The target is large ribosomal subunit protein uL11.

Target sequence: MAKKIVAVIKLALQAGKANPAPPVGPALGQHGVNIMAFCKEYNARTQDKAGFVIPVEISVFEDRSFTFITKTPPASVLITKAAGIEKGSGESSKGSVGNISKSQLEEIAKTKLPDLNCTSIESAMKVIEGTARNMGISITE

Starting minibinder sequence: SEELIDRVQRAAEGRMDRVERVMVREVLEWMLEDEPEDAGYTEEELLARVEYLLRAFREMYAQ

Predicted starting complex, target first:
């Protein structure tokens, strides 16, 4: 007998650093969810992803129990991590904040593909490239 | 809910650089993508989410 979902809560949190402070406490408290139980489980499940912001979708059931799934990091976060390795270039004054290689672009697209609303790597790469351009990040060879 | 996201980003405009604006917008769009008519989110609630995200993003680069 499947429990009925009464709410879905979306949060984006630092891996391993969930705690009862806003936004976690208020978001979960509205639904009577055990806030500390969530924080402990989220932190345990994300402890190996330190340095990222990890999206989570929390399903709350009618008995106030919950499950959650983690998502891949936002594309913009992945792009900044890749570009941050190359920030020593000094190109921000030319309208560019940084750059990533085409190989890095493809890797990010592969990582994000399961969460994107497209079915091909080529389409995913276009989405990632568009995000990078919006951030002022150039694509290099 | 795109109008609400635009208002929130405009309210936080002076606190974000270009990269941060894109990161914050991506997260807000994901949070609201299936929410009819903003699902009761207020501008104040979303601004609090933006403040958390900005702190979190800045900590990512502090290393």

All structures and effects on binding here are computed predictions, untested by experiment.

## Mutant 1

Q: Does the binder bind better with Val22 to Ser, Trp30 to Leu, Arg49 to Gln and Tyr52 to Phe?

A: No, it is predicted to bind worse, so the starting design remains the baseline. Binder Trp30 spans target Lys10, Leu11 and Pro55 through Glu57, whereas leucine keeps only Pro55. The binder's Ser22 merely grazes target Asn134 and Met135, and its Phe52 lacks the hydroxyl that bonded to target Gln14. These losses probably outweigh the new hydrogen bonds elsewhere.

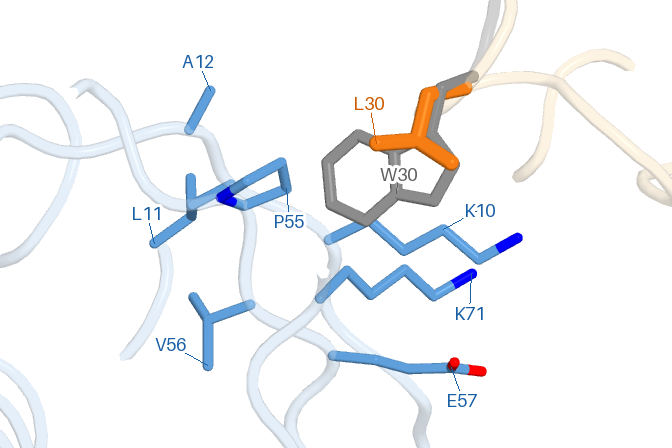
Trp30 to Leu near target Lys10 and Pro55, with the old side chain gray, the new one orange and target residues blue. The close-ups each come from a single predicted structure, whose polar contacts are dashed; a bond that most other predictions lack is treated as absent in the text.

## Mutant 2

Q: Do Glu2 to Gln and Gly14 to Arg strengthen, weaken or preserve binding?

A: They preserve it, by this estimate, and the baseline stays. Both sit in the binder's first helix, without lasting target contact before or after.

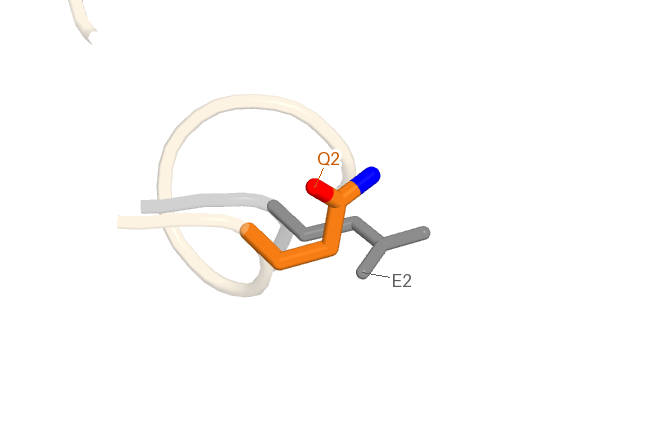
Glu2 to Gln, with no target residue close enough to draw.

## Mutant 3

Q: Do Arg49 to Gln and Glu51 to Asp help or hurt?

A: They help predicted binding, and both enter the baseline. In the binder's third helix, Gln49 trades contact with target Pro23 for a hydrogen bond to the target's Ala12 backbone. Binder Tyr41 and Glu45 gain hydrogen bonds to target Lys10 and Gln30, respectively. Position 51 stays off the interface, making the glutamine the likelier cause, though it is not tested alone.

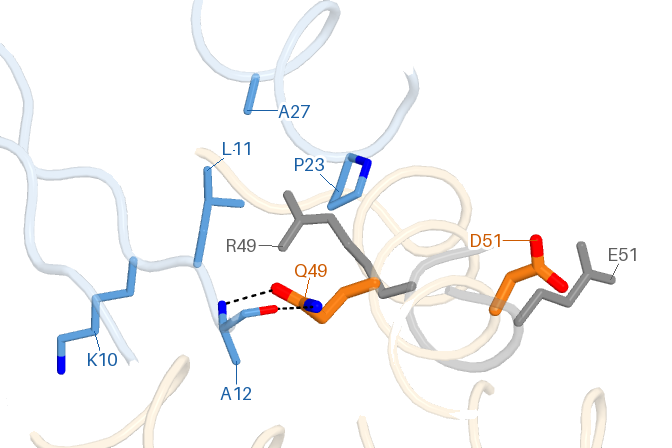
Arg49 to Gln and Glu51 to Asp, with target Ala12 and Pro23.

## Mutant 4

Q: How would you characterise the effect of Glu26 to Phe and Trp30 to Asn?

A: Very unfavourable: modelled binding suffers greatly. Glu26, in the binder's second helix, hydrogen-bonds to the backbone of target Ala75 and Ser76 and to that serine's side chain. A carboxylate suits such a helix start, while phenylalanine cannot make these bonds. Binder Asn30 also gives up tryptophan's broad contact.

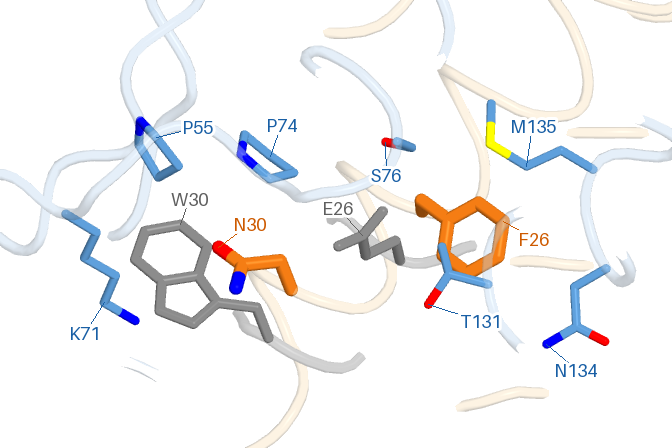
Glu26 to Phe and Trp30 to Asn, with target Pro55, Ser76 and Met135.

## Mutant 5

Q: Met23 to Phe, Gly40 to Asp, Ala48 to Glu and Tyr61 to Phe together beat the baseline: agree or disagree?

A: Agree, predicted binding improves, and all four join the baseline. Binder Phe23 covers target Pro74, Ser76 and Val77, where methionine reached only Val77. Binder Phe61 shifts from target Ile85 to Thr80 and Lys81, keeping its backbone hydrogen bond with target Lys87. The binder's Asp40 and Glu48 make little or no contact, so the rings plausibly explain the gain.

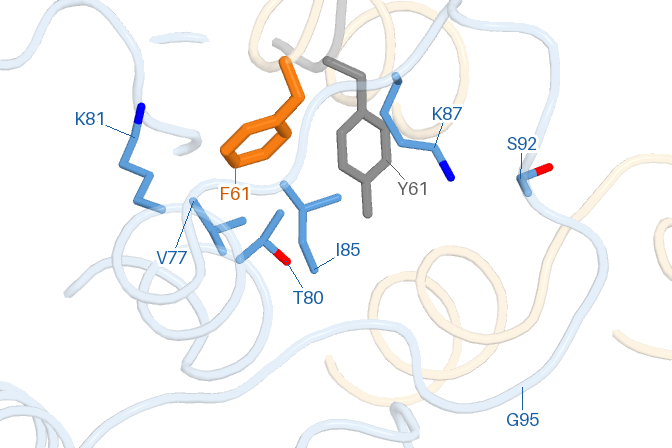
Tyr61 to Phe beside target Thr80, Lys81 and Lys87.

## Mutant 6

Q: After Glu26 to Arg and Ala39 to Ile, does binding go down?

A: Yes, it goes down in the model. Binder Arg26 reverses the charge and loses the hydrogen bonds to target Ala75 and Ser76. Ile39, in a binder loop, reaches target Val8, apparently too little to compensate.

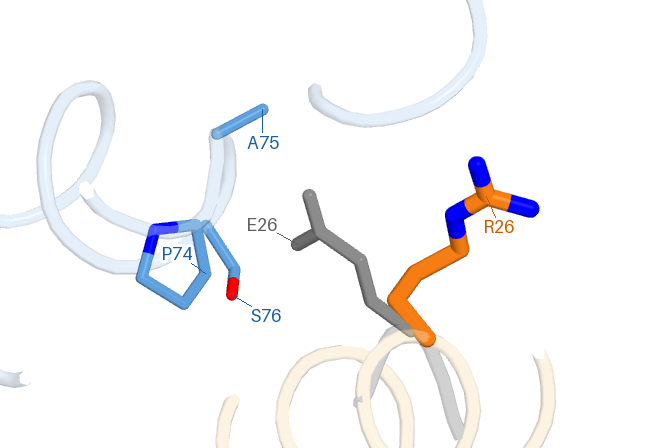
Glu26 to Arg near target Pro74, Ala75 and Ser76.

## Mutant 7

Q: Is binding better with Arg18 to Ile and Glu20 to Trp?

A: No, it is predicted to be worse. Binder Arg18 donates hydrogen bonds to the backbone of target Arg133 and Asn134, near a helix end, which isoleucine cannot do. Binder Trp20 finds no stable partner, and target Lys87 loses its contacts with binder positions 17 and 20.

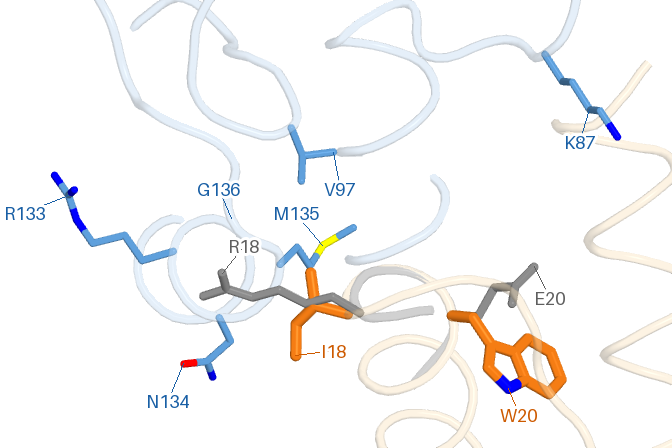
Arg18 to Ile and Glu20 to Trp, with target Lys87, Arg133 and Asn134.

## Mutant 8

Q: What is your best estimate for Arg18 to Asn, Tyr52 to Ser, Leu53 to Ala and Phe61 to Glu?

A: They weaken binding greatly, by this estimate. Binder Asn18 still bonds to target Asn134 but no longer to Arg133. Binder Ser52 loses target Leu13 and Gln14, and binder Glu61 loses target Lys81. Position 53 had little contact to lose. Shrinking so many side chains probably leaves the interface poorly filled.

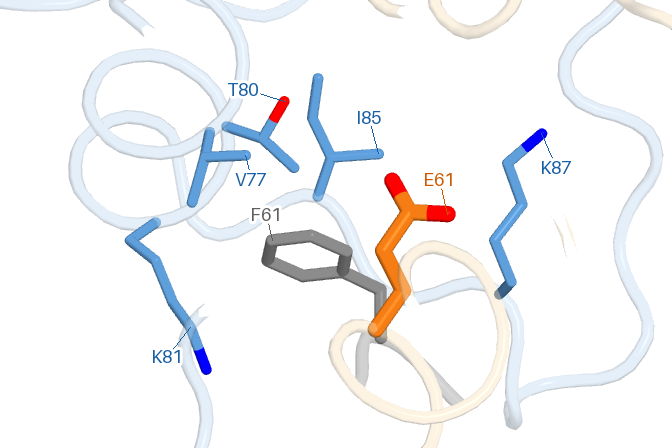
Phe61 to Glu near target Thr80, Lys81 and Lys87.

## Mutant 9

Q: Do Glu26 to Tyr and Met31 to Phe help or hurt?

A: They hurt predicted binding badly. Binder Tyr26 rests against target Pro74 without glutamate's hydrogen bonds. Binder Phe31 spreads along target Lys10 to Ala12, but binder Gln49 loses its bond there. Extra aromatic surface seems a poor trade for these polar links.

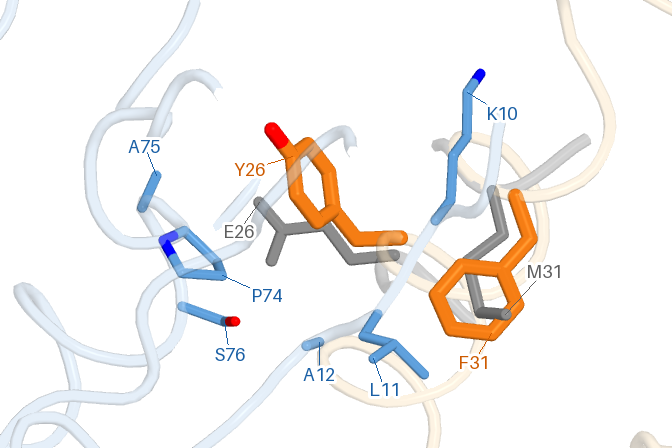
Glu26 to Tyr and Met31 to Phe, with target Lys10, Ala12 and Pro74.

## Mutant 10

Q: What is the effect of Asp17 to Gln, Glu33 to Tyr, Glu48 to Ile and Met60 to Gln?

A: Strongly unfavourable for computed binding. Neutralising binder Asp17 removes its salt bridge to target Lys87. Binder Gln60 gains a hydrogen bond to the target's Phe52 backbone but loses nonpolar contact with neighbouring Val53. The binder's Tyr33 hardly engages, and its Ile48 meets target Pro22 and Pro23 without rescuing the combination.

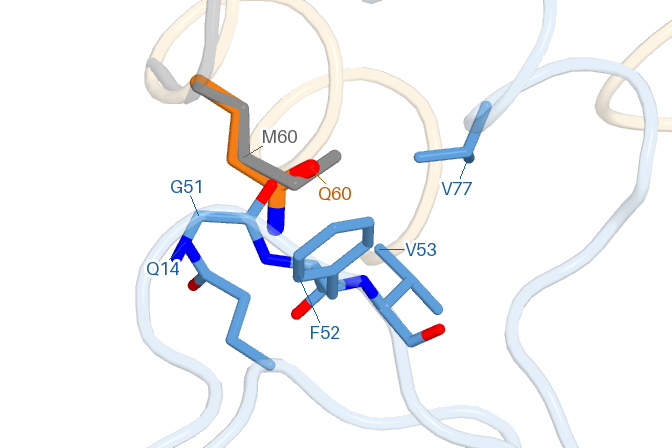
Met60 to Gln beside target Gly51, Phe52 and Val53.

## Mutant 11

Q: Met31 to Gln, Gln49 to Val, Glu59 to Trp and Met60 to His make a better binder: agree or disagree?

A: Disagree; it is expected to bind worse. Binder Val49 cannot keep the hydrogen bond to target Ala12, and binder Trp59 forfeits a salt bridge with target Lys17. The binder's Gln31 still meets target Lys10, and its Trp59 and His60 add contacts, but seemingly not enough.

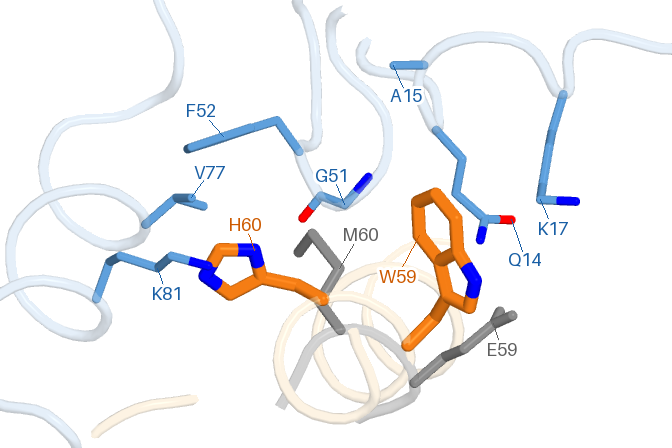
Met60 to His and Glu59 to Trp, with target Lys17, Gly51 and Phe52.

## Mutant 12

Q: Does binding drop after Glu26 to Gln and Phe57 to Val?

A: Yes, predicted binding drops sharply. Binder Gln26 still bonds to target Ser76 but loses Ala75, suggesting that a neutral amide cannot fully replace the carboxylate. Binder Val57 also loses the ring's contact with target Val77 and Thr80, so charge may be only part of the explanation.

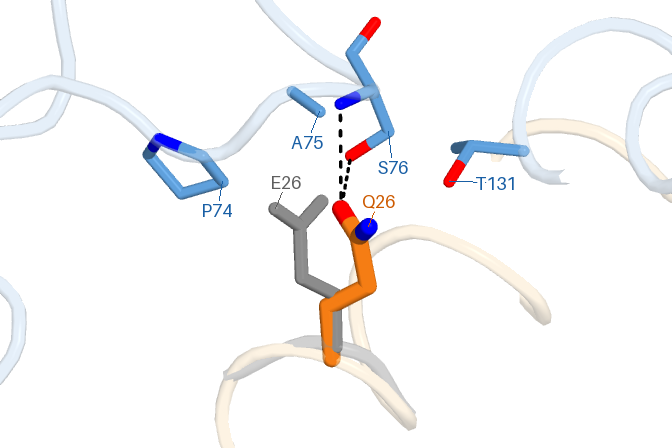
Glu26 to Gln near target Ala75 and Ser76.

## Mutant 13

Q: Does the binder do better with Phe23 to Met and Gln49 to Asp?

A: No, far worse in the model. Binder Met23 loses target Pro74, and the shorter, charged binder Asp49 loses the hydrogen bond to target Ala12. This fits the earlier gains at these positions without separating their contributions.

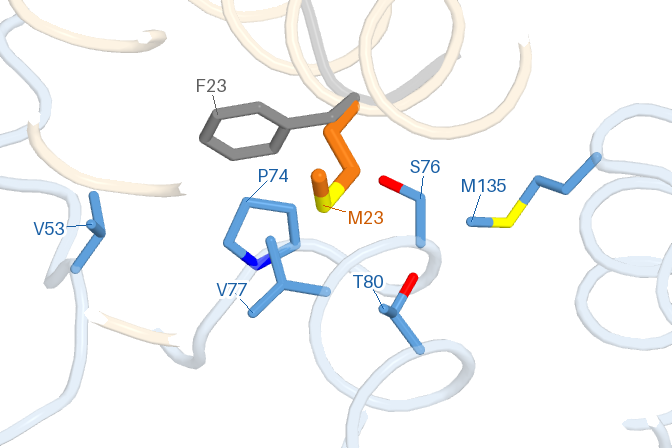
Phe23 to Met beside target Pro74, Ser76 and Val77.

## Mutant 14

Q: Do Arg18 to Tyr, Glu20 to Leu, Ala56 to Thr and Phe61 to Met strengthen, weaken or preserve binding?

A: They weaken it greatly, by this estimate. Binder Tyr18 lies against target Asn134 and Met135 without arginine's hydrogen bonds. Binder Leu20 and Met61 both let go of target Lys87, while binder Thr56 keeps alanine's contact with target Gln14.

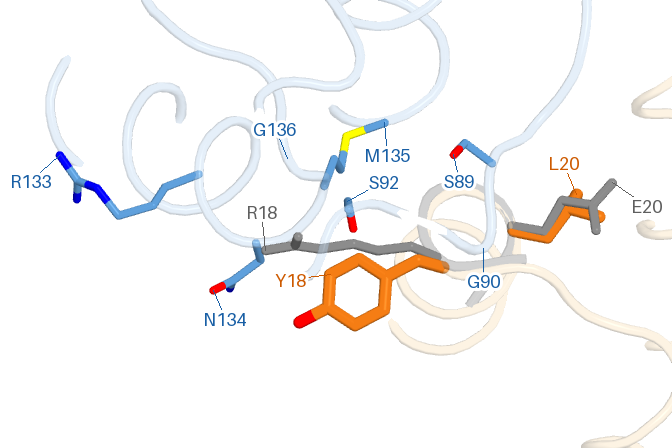
Arg18 to Tyr and Glu20 to Leu, with target Arg133, Asn134 and Met135.

## Mutant 15

Q: Do Met31 to Tyr and Glu45 to His help or hurt?

A: They hurt, according to the prediction. Binder Tyr31 adds hydrogen bonding with target Lys10, but binder His45 loses the bond to target Gln30. Binder Val27 and Trp30 also lose contacts, so accommodating the tyrosine may have its own cost.

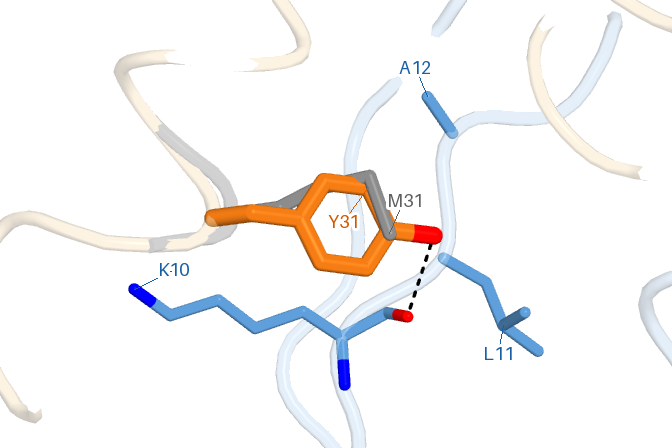
Met31 to Tyr beside target Lys10, Leu11 and Ala12.

## Mutant 16

Q: How would you characterise Asp38 to Val with Glu48 to Phe?

A: Neutral: predicted binding is about the same, and neither is kept. Binder Val38 only skims the target from its loop. Binder Phe48 covers target Pro22, Pro23 and Pro26, and the contacts do not clearly explain why this brings no gain.

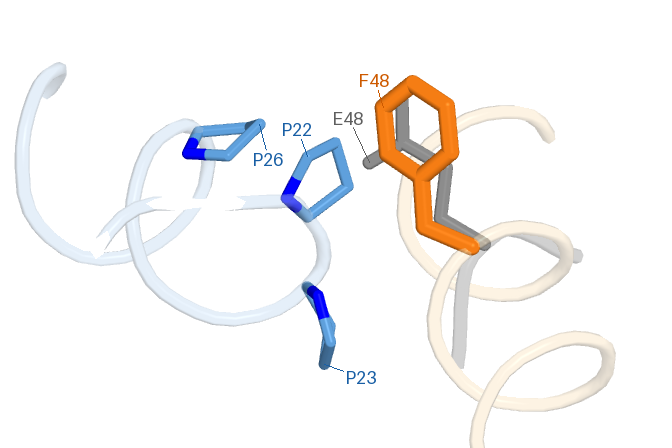
Glu48 to Phe beside target Pro22, Pro23 and Pro26.

## Mutant 17

Q: Glu20 to Asp, Tyr52 to Ile, Ala56 to Gly and Phe61 to His improve on the baseline: agree or disagree?

A: Disagree; modelled binding is far worse. Binder Asp20 gains a salt bridge to target Lys87, and binder His61 adds hydrogen bonds. However, binder Ile52 loses target Leu13 and Gln14, and binder Gly56 reduces contact and may loosen its helix.

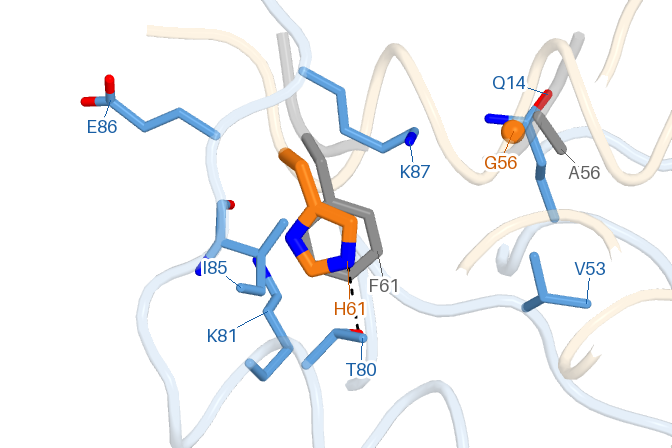
Phe61 to His and Ala56 to Gly, with target Gln14, Thr80 and Lys87.

## Mutant 18

Q: After Arg18 to Met and Glu26 to Arg, does binding go down?

A: Yes, steeply in the prediction. Binder Met18 keeps only target Met135, and binder Arg26 has no lasting contact. Losing hydrogen bonds to the target backbone at both sites probably explains the fall.

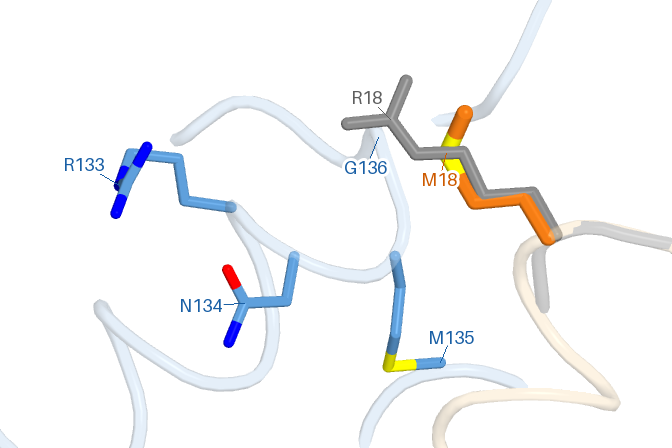
Arg18 to Met near target Arg133, Asn134 and Met135.

## What the predictions favour

The best design is mutant 5, predicted to bind far better than the start. It carries Met23 to Phe, Gly40 to Asp, Ala48 to Glu, Arg49 to Gln, Glu51 to Asp and Tyr61 to Phe.

Final sequence: SEELIDRVQRAAEGRMDRVERVFVREVLEWMLEDEPEDADYTEEELLEQVDYLLRAFREMFAQ

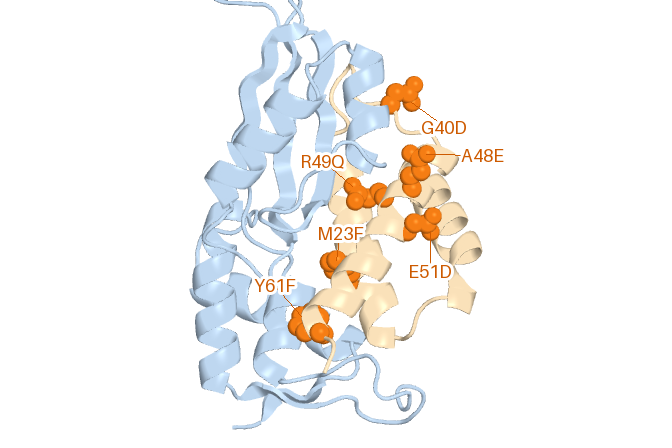
The final complex, with the target pale blue, the binder pale orange and side chains that differ from the start as orange spheres.

Every mutant combines changes, so preferences at single positions are inferences. Above all, the predictions favour binder side chains that hydrogen-bond to the target backbone: Glu26 to target Ala75 and Ser76, Arg18 to target Arg133 and Asn134, Gln49 to target Ala12, and Tyr52 to target Gln14.

Around these, they favour large nonpolar binder residues: Trp30 and Met60 against the target's strands, and Phe23, Phe57 and Phe61 along the target helix bearing Val77 and Thr80. The binder's acidic Asp17, Glu45 and Glu59 suit target Lys87, Gln30 and Lys17, respectively.

The predictions argue against replacing binder Glu26 or Arg18, shrinking the interface's aromatic residues, or sacrificing a well-placed hydrogen bond simply to add bulk.